# Swapping residues in a nanobody against the Rubisco small subunit

The target is the ribulose bisphosphate carboxylase small subunit from Pseudomonadota: MLDIQDYPGPAPKRFEALSYLPQLSDDEIRKQIAYCAEQGWDCVIEHTEPENANTDYWYMWKLPLFGQRDVDAILAEAELCARQHPEHHVRISANDRYRQVTAFSLVVRRAA

The starting nanobody, numbered sequentially rather than by an antibody scheme: EVQLVESGGGLVQAGGSLRLSCVASGIPVGRYIMAWYRQPPGNERDWVATILLGGTRYADSVKGRFTVSRDNAKNTLYLQMNSLEPEDTATYYCWDNVYDIWGQGTLVTVSS

Folding the sequences together gives this model.
């Protein structure tokens, strides 16, 4: 990958969003999630088969993380989802409770 | 259905400017991470710029010369390209993180 400082071969995979966005570091992903939490949006982890990825109807991983503002806690859930569903894409969606919409989505892992 | 359509490419002399557009349908431009890539003739596709919630990122080769922005009313992503150099000659594509889709591309040719 261009511009990713370390892209180790056999080391554990980084979130797949980084493989498409070589200048988007783990820190930048964290800033996006922090921004969502600061807006008062509720993050939820979602996952699905690659064949279903072009739809809005992904499976919910557990429940929305209502009121969660700890970025590490949110990413830990996304990582756990990715490990338990190695064949699925994983995204973090942030829902605006007031407007009743998904205000942001970020795919953090794409399955092979 | 989600679709991205680029336009605004053309022939321009070195030192000139162009503004590329990416019109999105089926997704709201303001809610997703989107990016511009380019493919120089005979070469691989290279990352150019990313628009995030609350920020932008640029490849070093275009930093200070290119600006990515969005217009939510027109559901359009823009790439303003200034101080163009012959090395900027490429087909330019826009990309969406959530749906992993690309437009058809728009050709930019920068002459000496």
């Amino acid at each position: 990958m261009l511009d990713i400082q370390d892209y180790p071969g056999p080391a554990p995979k980084r979130f797949e969003a980084l493989s498409y966005l070589p200048q988007l570091s783990d820190d930048e992903i964290r800033k996006q999630i922090a921004y969502c939490a600061e807006q008062g949006w509720d993050c939820v982890i979602e996952h699905t088969e690659p064949e279903n990825a072009n739809t809005d109807y992904w499976y919910m991983w557990k429940l929305p993380l209502f009121g969660q503002r700890d970025v590490d806690a949110i990413l830990a859930e996304a990582e756990l989802c990715a490990r338990q569903h190695p064949e699925h894409h994983v995204r973090i969606s942030a829902n605006d409770r007031y407007r009743q919409v998904t205000a942001f989505s970020l795919v953090v892992r794409r399955a092979a | 259905e989600v679709q991205l359509v680029e336009s605004g490419g053309g022939l321009v002399q070195a030192g000139g400017s162009l503004r590329l557009s990416c019109v999105a349908s089926g997704i709201p431009v303001g809610r997703y991470i989107m990016a511009w890539y380019r493919q120089p003739p005979g070469n691989e596709r290279d990352w150019v710029a990313t628009i995030l919630l609350g920020g932008t990122r640029y490849a070093d080769s275009v930093k200070g010369r290119f600006t990515v922005s969005r217009d939510n009313a027109k559901n359009t992503l823009y790439l303003q390209m200034n101080s163009l150099e012959p090395e900027d000659t490429a087909t330019y594509y826009c990309w969406d993180n959530v749906y992993d889709i690309w437009g058809q591309g728009t050709l930019v040719t920068v002459s000496s």

Every structure and outcome here is computed, and none has been tested by experiment.

1. The starting design is our first reference. Its Leu52, in CDR2, lies against the target's Leu24, Glu28 and Gln32. In CDR3, Asn97 hydrogen-bonds with the backbone at target Val107 and through its own backbone to Arg110, which also forms a salt bridge with Asp100. Would the nanobody bind better or worse after Leu52→Met, Asn97→Asp and Asp100→Thr? Worse, by prediction. The mutant has no reliable placement on the target, so its contacts are unknown, though threonine cannot supply the salt bridge.

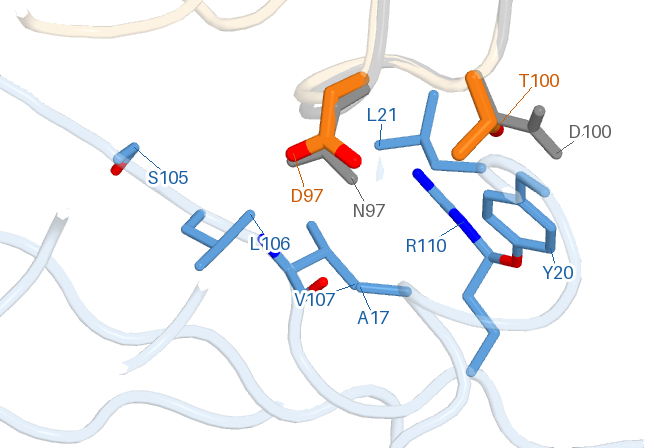
Asn97→Asp and Asp100→Thr overlaid on the reference pose near target Val107 and Arg110, with old side chains gray, new ones orange and target residues blue. The close-ups each come from a single predicted structure, whose polar contacts are dashed; some don't hold up in repeat predictions, and the text doesn't count them.

2. The binder's Arg57, in CDR2, pairs with target Glu28, and its Asp100 with target Arg110. Do Arg57→Tyr and Asp100→Pro loosen its hold? Yes, the predicted hold is reduced. The pose becomes uncertain, plausibly because two charge pairs disappear at once.

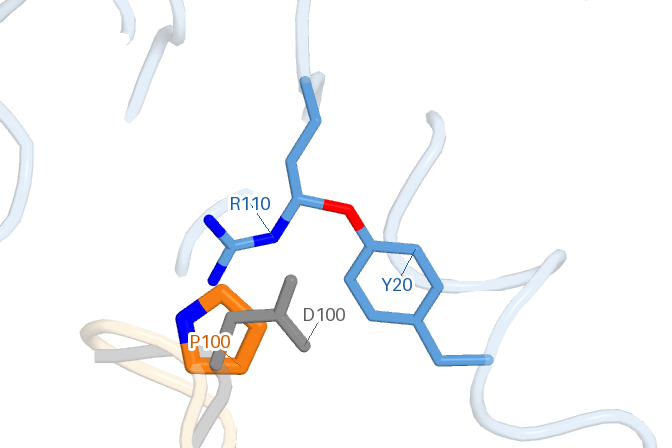
Asp100→Pro overlaid on the reference pose, beside target Tyr20 and Arg110.

3. In CDR1, Arg31 hydrogen-bonds to the backbone of target Thr102 and touches Ala103, while Ile33 rests on target Phe104 and Leu106. Would Arg31→Met and Ile33→Met help or hurt? They hurt in the model, leaving no dependable pose. Methionine lacks arginine's hydrogen-bond donors and is floppier than isoleucine, and either difference could matter.

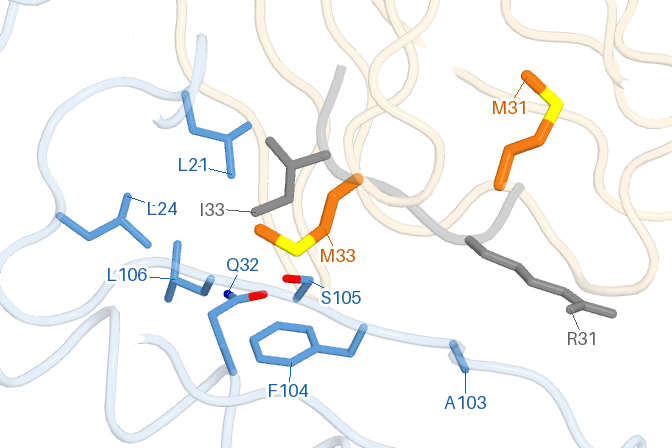
Ile33→Met and Arg31→Met, with target Ala103, Phe104 and Leu106.

4. How would Ile33→Val and Leu52→Arg change the interaction, given that Ile33 covers target Phe104 and Leu106, and Leu52 meets target Leu24, Glu28 and Gln32? They are predicted to weaken it greatly, and the mutant finds no clear position. Valine offers less hydrophobic surface, and arginine may sit poorly against Leu24 even with an acid nearby.

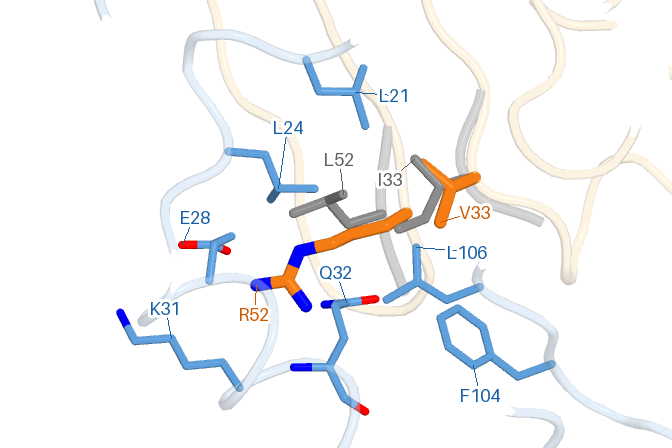
Ile33→Val and Leu52→Arg overlaid on the reference pose, near target Leu24, Glu28 and Phe104.

5. Next come Leu52→Asp, Val98→Lys and Tyr99→Thr. Leu52 adjoins target Leu24 and Glu28. In CDR3, Val98 touches target Ser105 and makes a backbone hydrogen bond to Arg110, while Tyr99 touches target Asn54 and hydrogen-bonds to Asp56. Do these swaps hurt binding? Yes, predicted binding suffers, and the pose is unresolved. Repulsion is a candidate, since the old pose would put aspartate near Glu28 and lysine near Arg110.

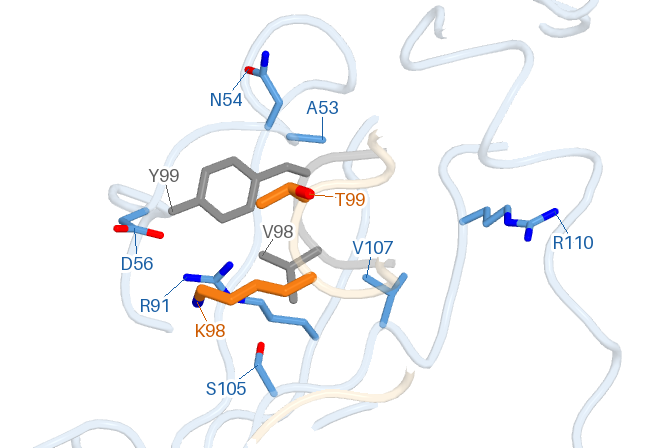
Val98→Lys and Tyr99→Thr, with target Asn54, Asp56, Ser105 and Arg110.

6. In CDR2, Leu52 and Arg57 both contact target Glu28, while Leu53 nestles against target Tyr35 and Phe104, its backbone hydrogen-bonded to Gln32. Briefly, what do Leu52→Tyr, Leu53→Glu and Arg57→Gln do to binding? They impair it, the computation says. No trustworthy pose emerges, but a charge between two aromatic rings looks costly, and glutamine cannot form the salt bridge.

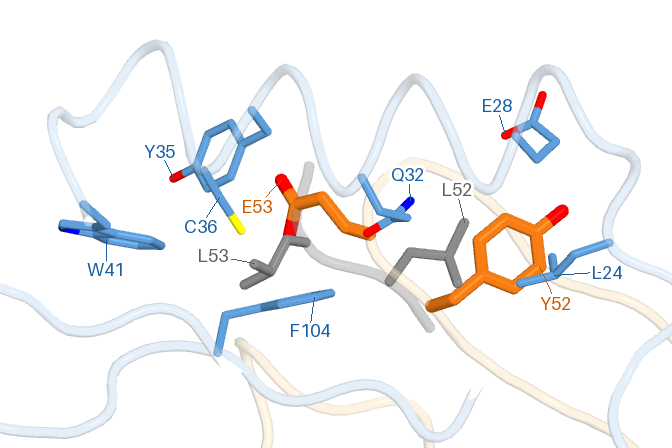
Leu53→Glu and Leu52→Tyr, with target Leu24, Gln32, Tyr35 and Phe104.

7. The binder's Asn97 hydrogen-bonds to the backbone of target Val107, and both it and Asp100 engage target Arg110. Is binding better or worse with Asn97→Leu and Asp100→Tyr? Apparently worse, as modelled, with no settled pose. Leucine's side chain cannot hydrogen-bond and tyrosine is uncharged, so the extra bulk may not repay the lost polar links.

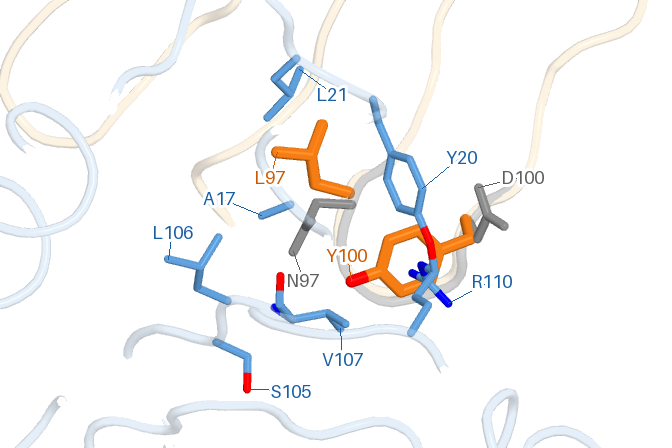
Asp100→Tyr and Asn97→Leu overlaid on the reference pose, near target Tyr20, Val107 and Arg110.

8. Arg31 reaches the backbone of target Thr102, Arg57 pairs with target Glu28, and Val98 touches target Ser105 and Arg110. Do Arg31→Lys, Arg57→Leu and Val98→Thr reduce the binder's grip? Yes, a weaker grip is expected, and the placement is doubtful. Two swaps are mild, but leucine removes the charge facing Glu28, making it a natural suspect.

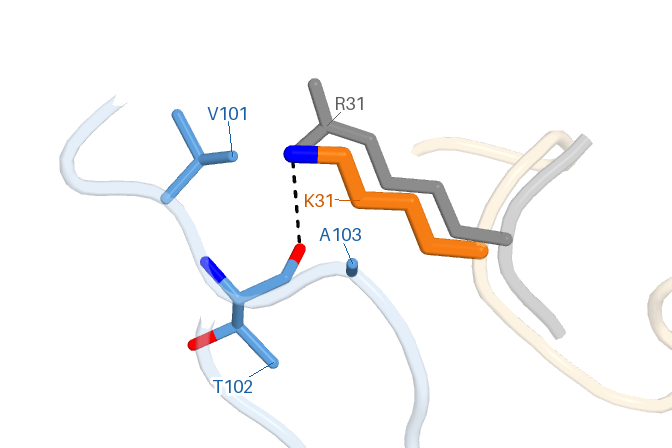
Arg31→Lys, with target Val101, Thr102 and Ala103.

9. Thr50, in CDR2, only grazes target Leu21, and Val98 contacts target Ser105 and Arg110. Would Thr50→Lys and Val98→Ile help or hurt the interaction? The prediction is that they hurt. The pose is too uncertain to read, though a long, charged lysine may be hard to accommodate beside Leu21.

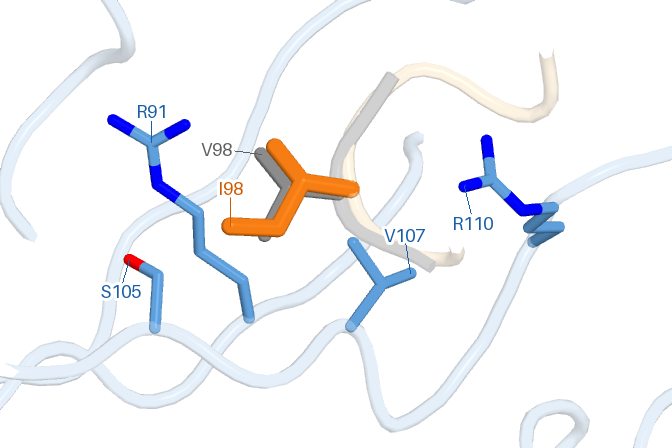
Val98→Ile overlaid on the reference pose, near target Ser105, Val107 and Arg110.

10. Leu53 sits against target Tyr35 and Phe104, and Asn97 hydrogen-bonds to target Val107 and Arg110. How would Leu53→Ile and Asn97→Arg alter binding? They would weaken it, according to a model that cannot place the mutant firmly. Isoleucine branches closer to the backbone, and the new arginine could repel Arg110.

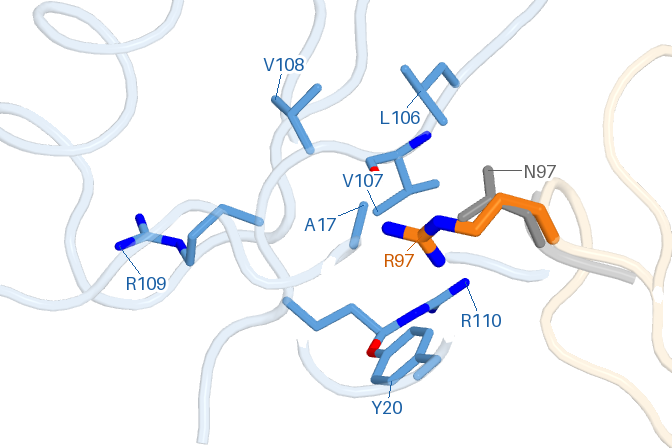
Asn97→Arg overlaid on the reference pose, near target Tyr20, Val107 and Arg110.

11. The binder's Tyr99 contacts target Asn54 and Asp56, and its Asp100 pairs with target Arg110. Do Tyr99→Asp and Asp100→Gly harm binding? Yes, computed binding drops, and no convincing pose remains. The swaps may set one acid against another at Asp56 while giving up the salt bridge.

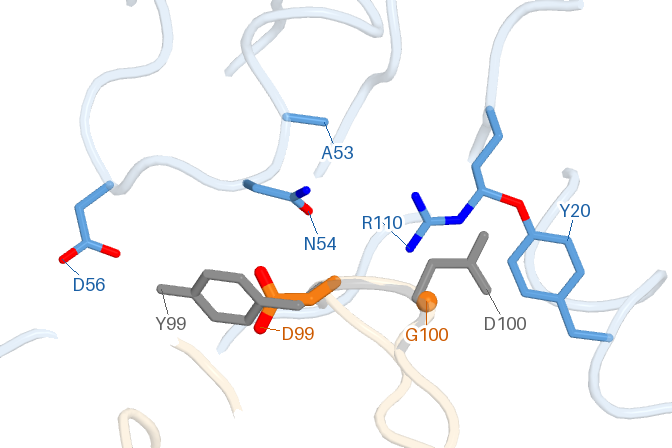
Tyr99→Asp and Asp100→Gly overlaid on the reference pose, near target Asn54, Asp56 and Arg110.

12. Tyr32, in CDR1, leans on target Ser105, and Gly54, in CDR2, just brushes target Tyr35. In short, what do Tyr32→His and Gly54→Gln do to binding? They improve it greatly in the prediction, and this mutant becomes the reference. The nanobody shifts, with Gln54 lying against Tyr35 and hydrogen-bonding through its backbone to target Gln32, while His32 only skims target Thr102 and Ala103. Arg31 leaves those two for target Trp41 and a salt bridge with target Asp96, though it also nears the like-charged Arg99. Val98 loses target Ser105. Giving position 54 a side chain plausibly helps, but neither swap is tested alone.

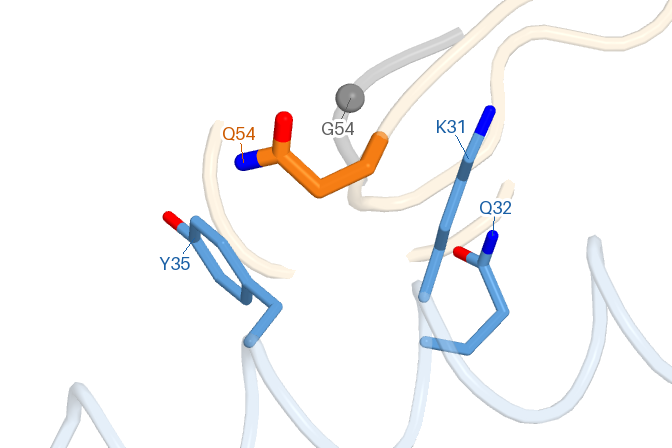
Gly54→Gln with the two binders superposed, beside target Lys31, Gln32 and Tyr35.

13. The binder's Arg31 now contacts target Trp41, Asp96 and Arg99, and its Gln54 engages target Gln32 and Tyr35. Would it bind better or worse after Arg31→Lys and Gln54→Gly? Far worse, the model predicts, and the pose loses definition. Lysine keeps the charge, whereas glycine strips away the side chain covering Tyr35. This supports a role for position 54 without proving it.

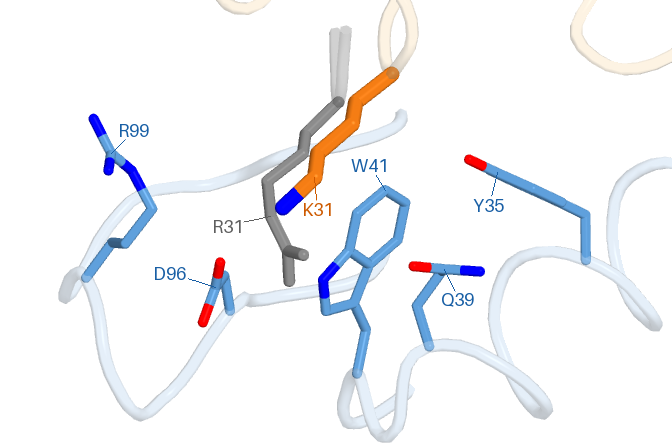
Arg31→Lys, with target Trp41, Asp96 and Arg99.

14. Leu52 rests against target Leu24 and Gln32, while Val98 lightly touches target Thr102, Ala103 and Phe104. Do Leu52→His and Val98→Phe loosen the hold? Yes, the predicted hold is much reduced. There is no secure pose to inspect, but rigid rings may fit badly where smaller aliphatic side chains sat.

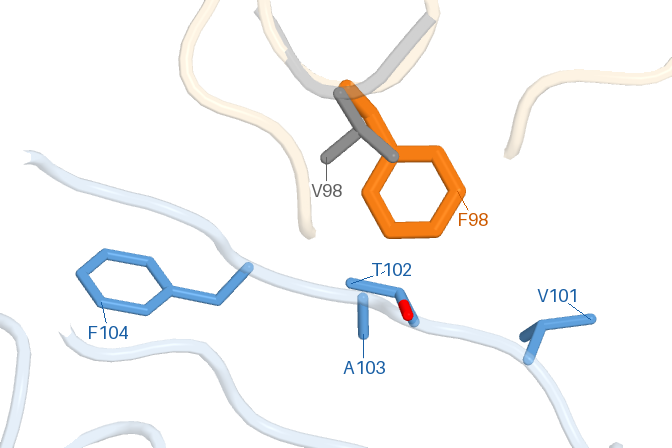
Val98→Phe overlaid on the reference pose, near target Thr102, Ala103 and Phe104.

15. Arg57 touches target Pro22, hydrogen-bonds to the backbone of Gln23 and pairs with Glu28, while Tyr99 no longer has a consistent partner. Would Arg57→Lys and Tyr99→Pro help or hurt? They help predicted binding, and both pass into the new reference. Lys57 gives up the Gln23 bond, keeps Pro22 and the salt bridge, and adds target Leu24. Pro99 makes no lasting contact. As the pose shifts, the binder's Pro28 meets target Arg99, Asn97 bonds to the backbone of target Ser105, and Val98 settles against target Thr102. Lysine may fit more neatly, or proline may stiffen CDR3 usefully.

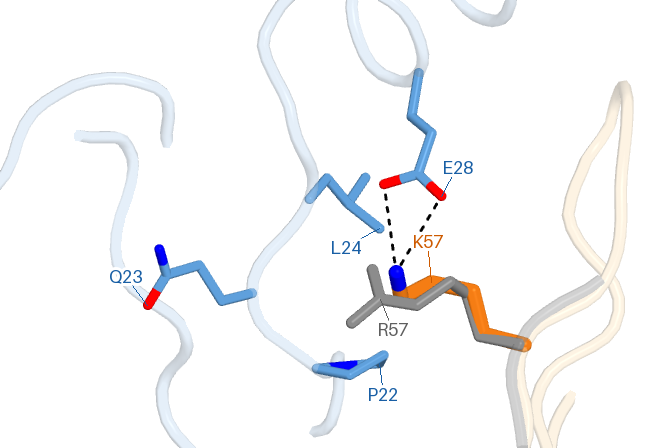
Arg57→Lys, with target Pro22, Gln23, Leu24 and Glu28.

16. Thr50 is in faint contact with target Leu21 and Pro22, and Leu53 fits against target Gln32, Tyr35 and Phe104. How would Thr50→Ser and Leu53→Val change the interaction? They would weaken it sharply, by prediction. Both smaller residues keep the same partners, so their contacts alone do not explain the drop. The pose moves, however: Asp100 gains target Ala17, but Pro28 loses target Arg99 and Val98 loses target Thr102 and Phe104. Trimming CDR2 may reseat the other loops.

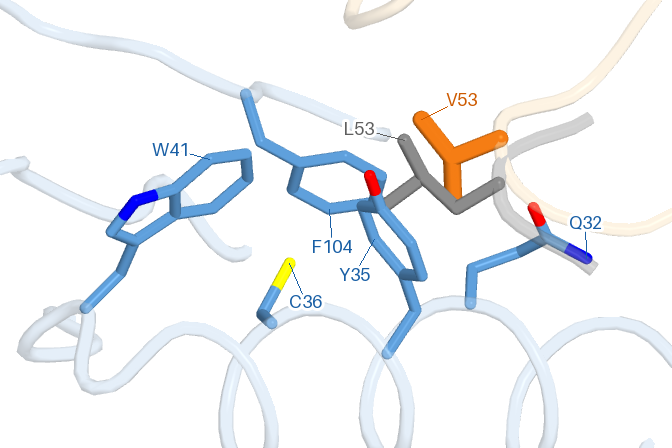
Leu53→Val, with target Gln32, Tyr35 and Phe104.

17. Gly30, in CDR1, grazes target Tyr35, which Leu53 also contacts along with target Gln32 and Phe104. Do Gly30→Leu and Leu53→Thr hurt binding? Yes, modelled binding falls a long way. In the shifted pose, Leu30 finds no regular partner, and framework Trp102 reaches target Pro8. Thr53 keeps its neighbours and even adds a hydrogen bond to Gln32. That bond may not compensate for a smaller, more polar group against the aromatic rings, or CDR1 may need glycine's flexibility.

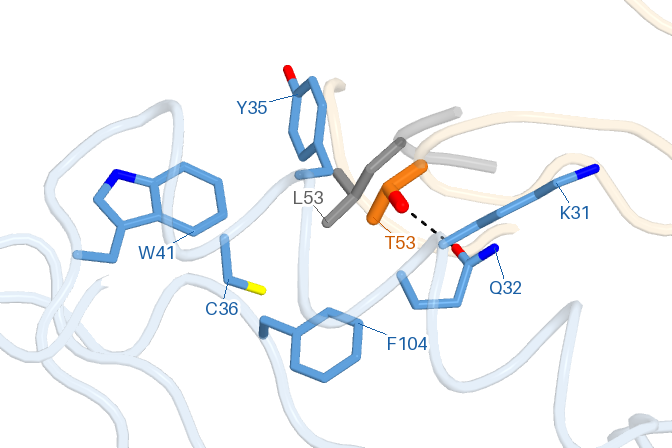
Leu53→Thr, with target Gln32, Tyr35 and Phe104.

18. Arg31 touches target Trp41 and forms a salt bridge with target Asp96, Gln54 engages target Gln32 and Tyr35, and Asp100 now lies against target Tyr20. Briefly, what do Arg31→Thr, Gln54→Val and Asp100→Asn do to binding? They improve it in the model, and all three join the reference. Thr31 keeps Trp41 without the salt bridge, and Asn100 stays on Tyr20. Val54 retains Tyr35 and the backbone bond to Gln32, and adds target Lys31. Valine may suit that helix face, and removing arginine may ease repulsion from target Arg99, but the contributions cannot be separated.

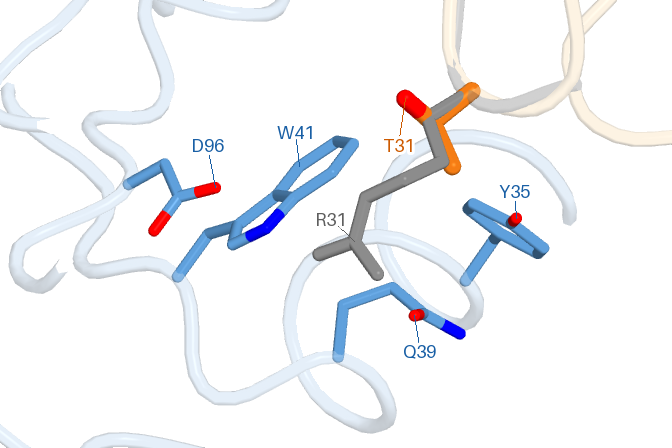
Arg31→Thr, with target Tyr35, Trp41 and Asp96.

19. Met34, in CDR1, and Pro99 make no persistent target contacts, while Val98 touches target Thr102, Phe104 and Ser105. Would binding be better or worse after Met34→Leu, Val98→Ala and Pro99→His? Worse, the computation suggests. Ala98 trades Ser105 for Ala103, His99 skims Thr102, and Leu34 stays off the target. His32 gains target Ala103 and a bond to the backbone of Thr102, while Thr50 loses target Pro22. These mixed changes give no clear explanation, though a smaller residue at 98 or a looser CDR3 could contribute.

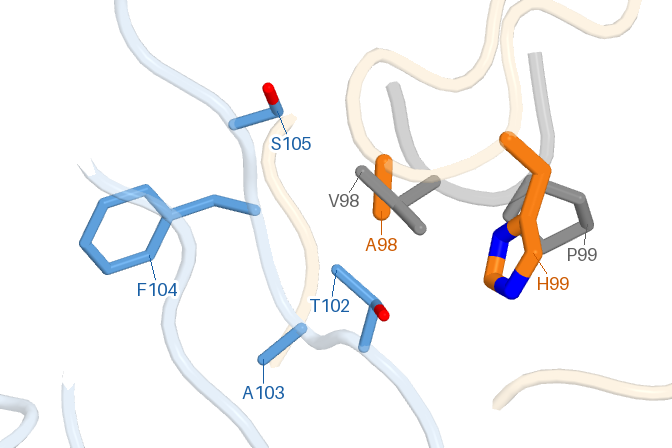
Val98→Ala and Pro99→His, with target Thr102, Ala103, Phe104 and Ser105.

The best design overall is mutant 18, which carries Arg31→Thr, Tyr32→His, Gly54→Val, Arg57→Lys, Tyr99→Pro and Asp100→Asn. It has a confidently modelled interface and is predicted to bind far better than the starting nanobody.

Its sequence is: EVQLVESGGGLVQAGGSLRLSCVASGIPVGTHIMAWYRQPPGNERDWVATILLVGTKYADSVKGRFTVSRDNAKNTLYLQMNSLEPEDTATYYCWDNVPNIWGQGTLVTVSS

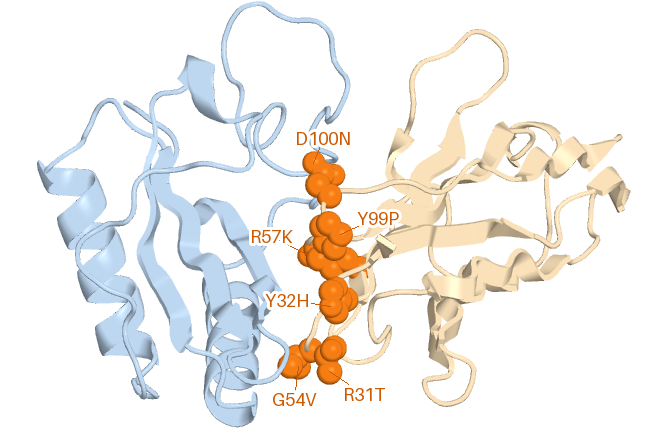
The final complex, with the target pale blue, the binder pale orange and the side chains that differ from the start as orange spheres.

So what does this target want? Every mutant combines swaps, so the preferences at single positions are inferences. The predictions favor a hydrophobic CDR2 against the target's Lys31, Gln32 and Tyr35 helix and the neighbouring Leu24 and Phe104. That means leucine at binder positions 52 and 53, and a side chain such as valine at 54, with the backbones of 53 and 54 hydrogen-bonding to Gln32. They also favor a positive charge at 57, facing target Glu28.

Around this core, the binder's Tyr37, Trp47, Thr50, Trp95, Asn100 and Trp102 cover the target's Tyr20 to Pro22 loop, largely with aromatic rings. Ile33 and Val98 bring modest aliphatic side chains to the strand around target Phe104, and Asn97 supplies a hydrogen bond to the backbone of target Ser105. At the edge, the binder's Pro28 and Thr31 meet target Arg99 and Trp41, and neither position 31 nor 100 appears to need a charge.

The predictions argue against replacing either CDR2 leucine, even conservatively, and against glycine at 54, a neutral residue at 57, or changes to Ile33, Thr50, Asn97 and Val98. They also discourage chasing individual polar bonds: one mutant gains a hydrogen bond and fares far worse, while the best design gives up a salt bridge.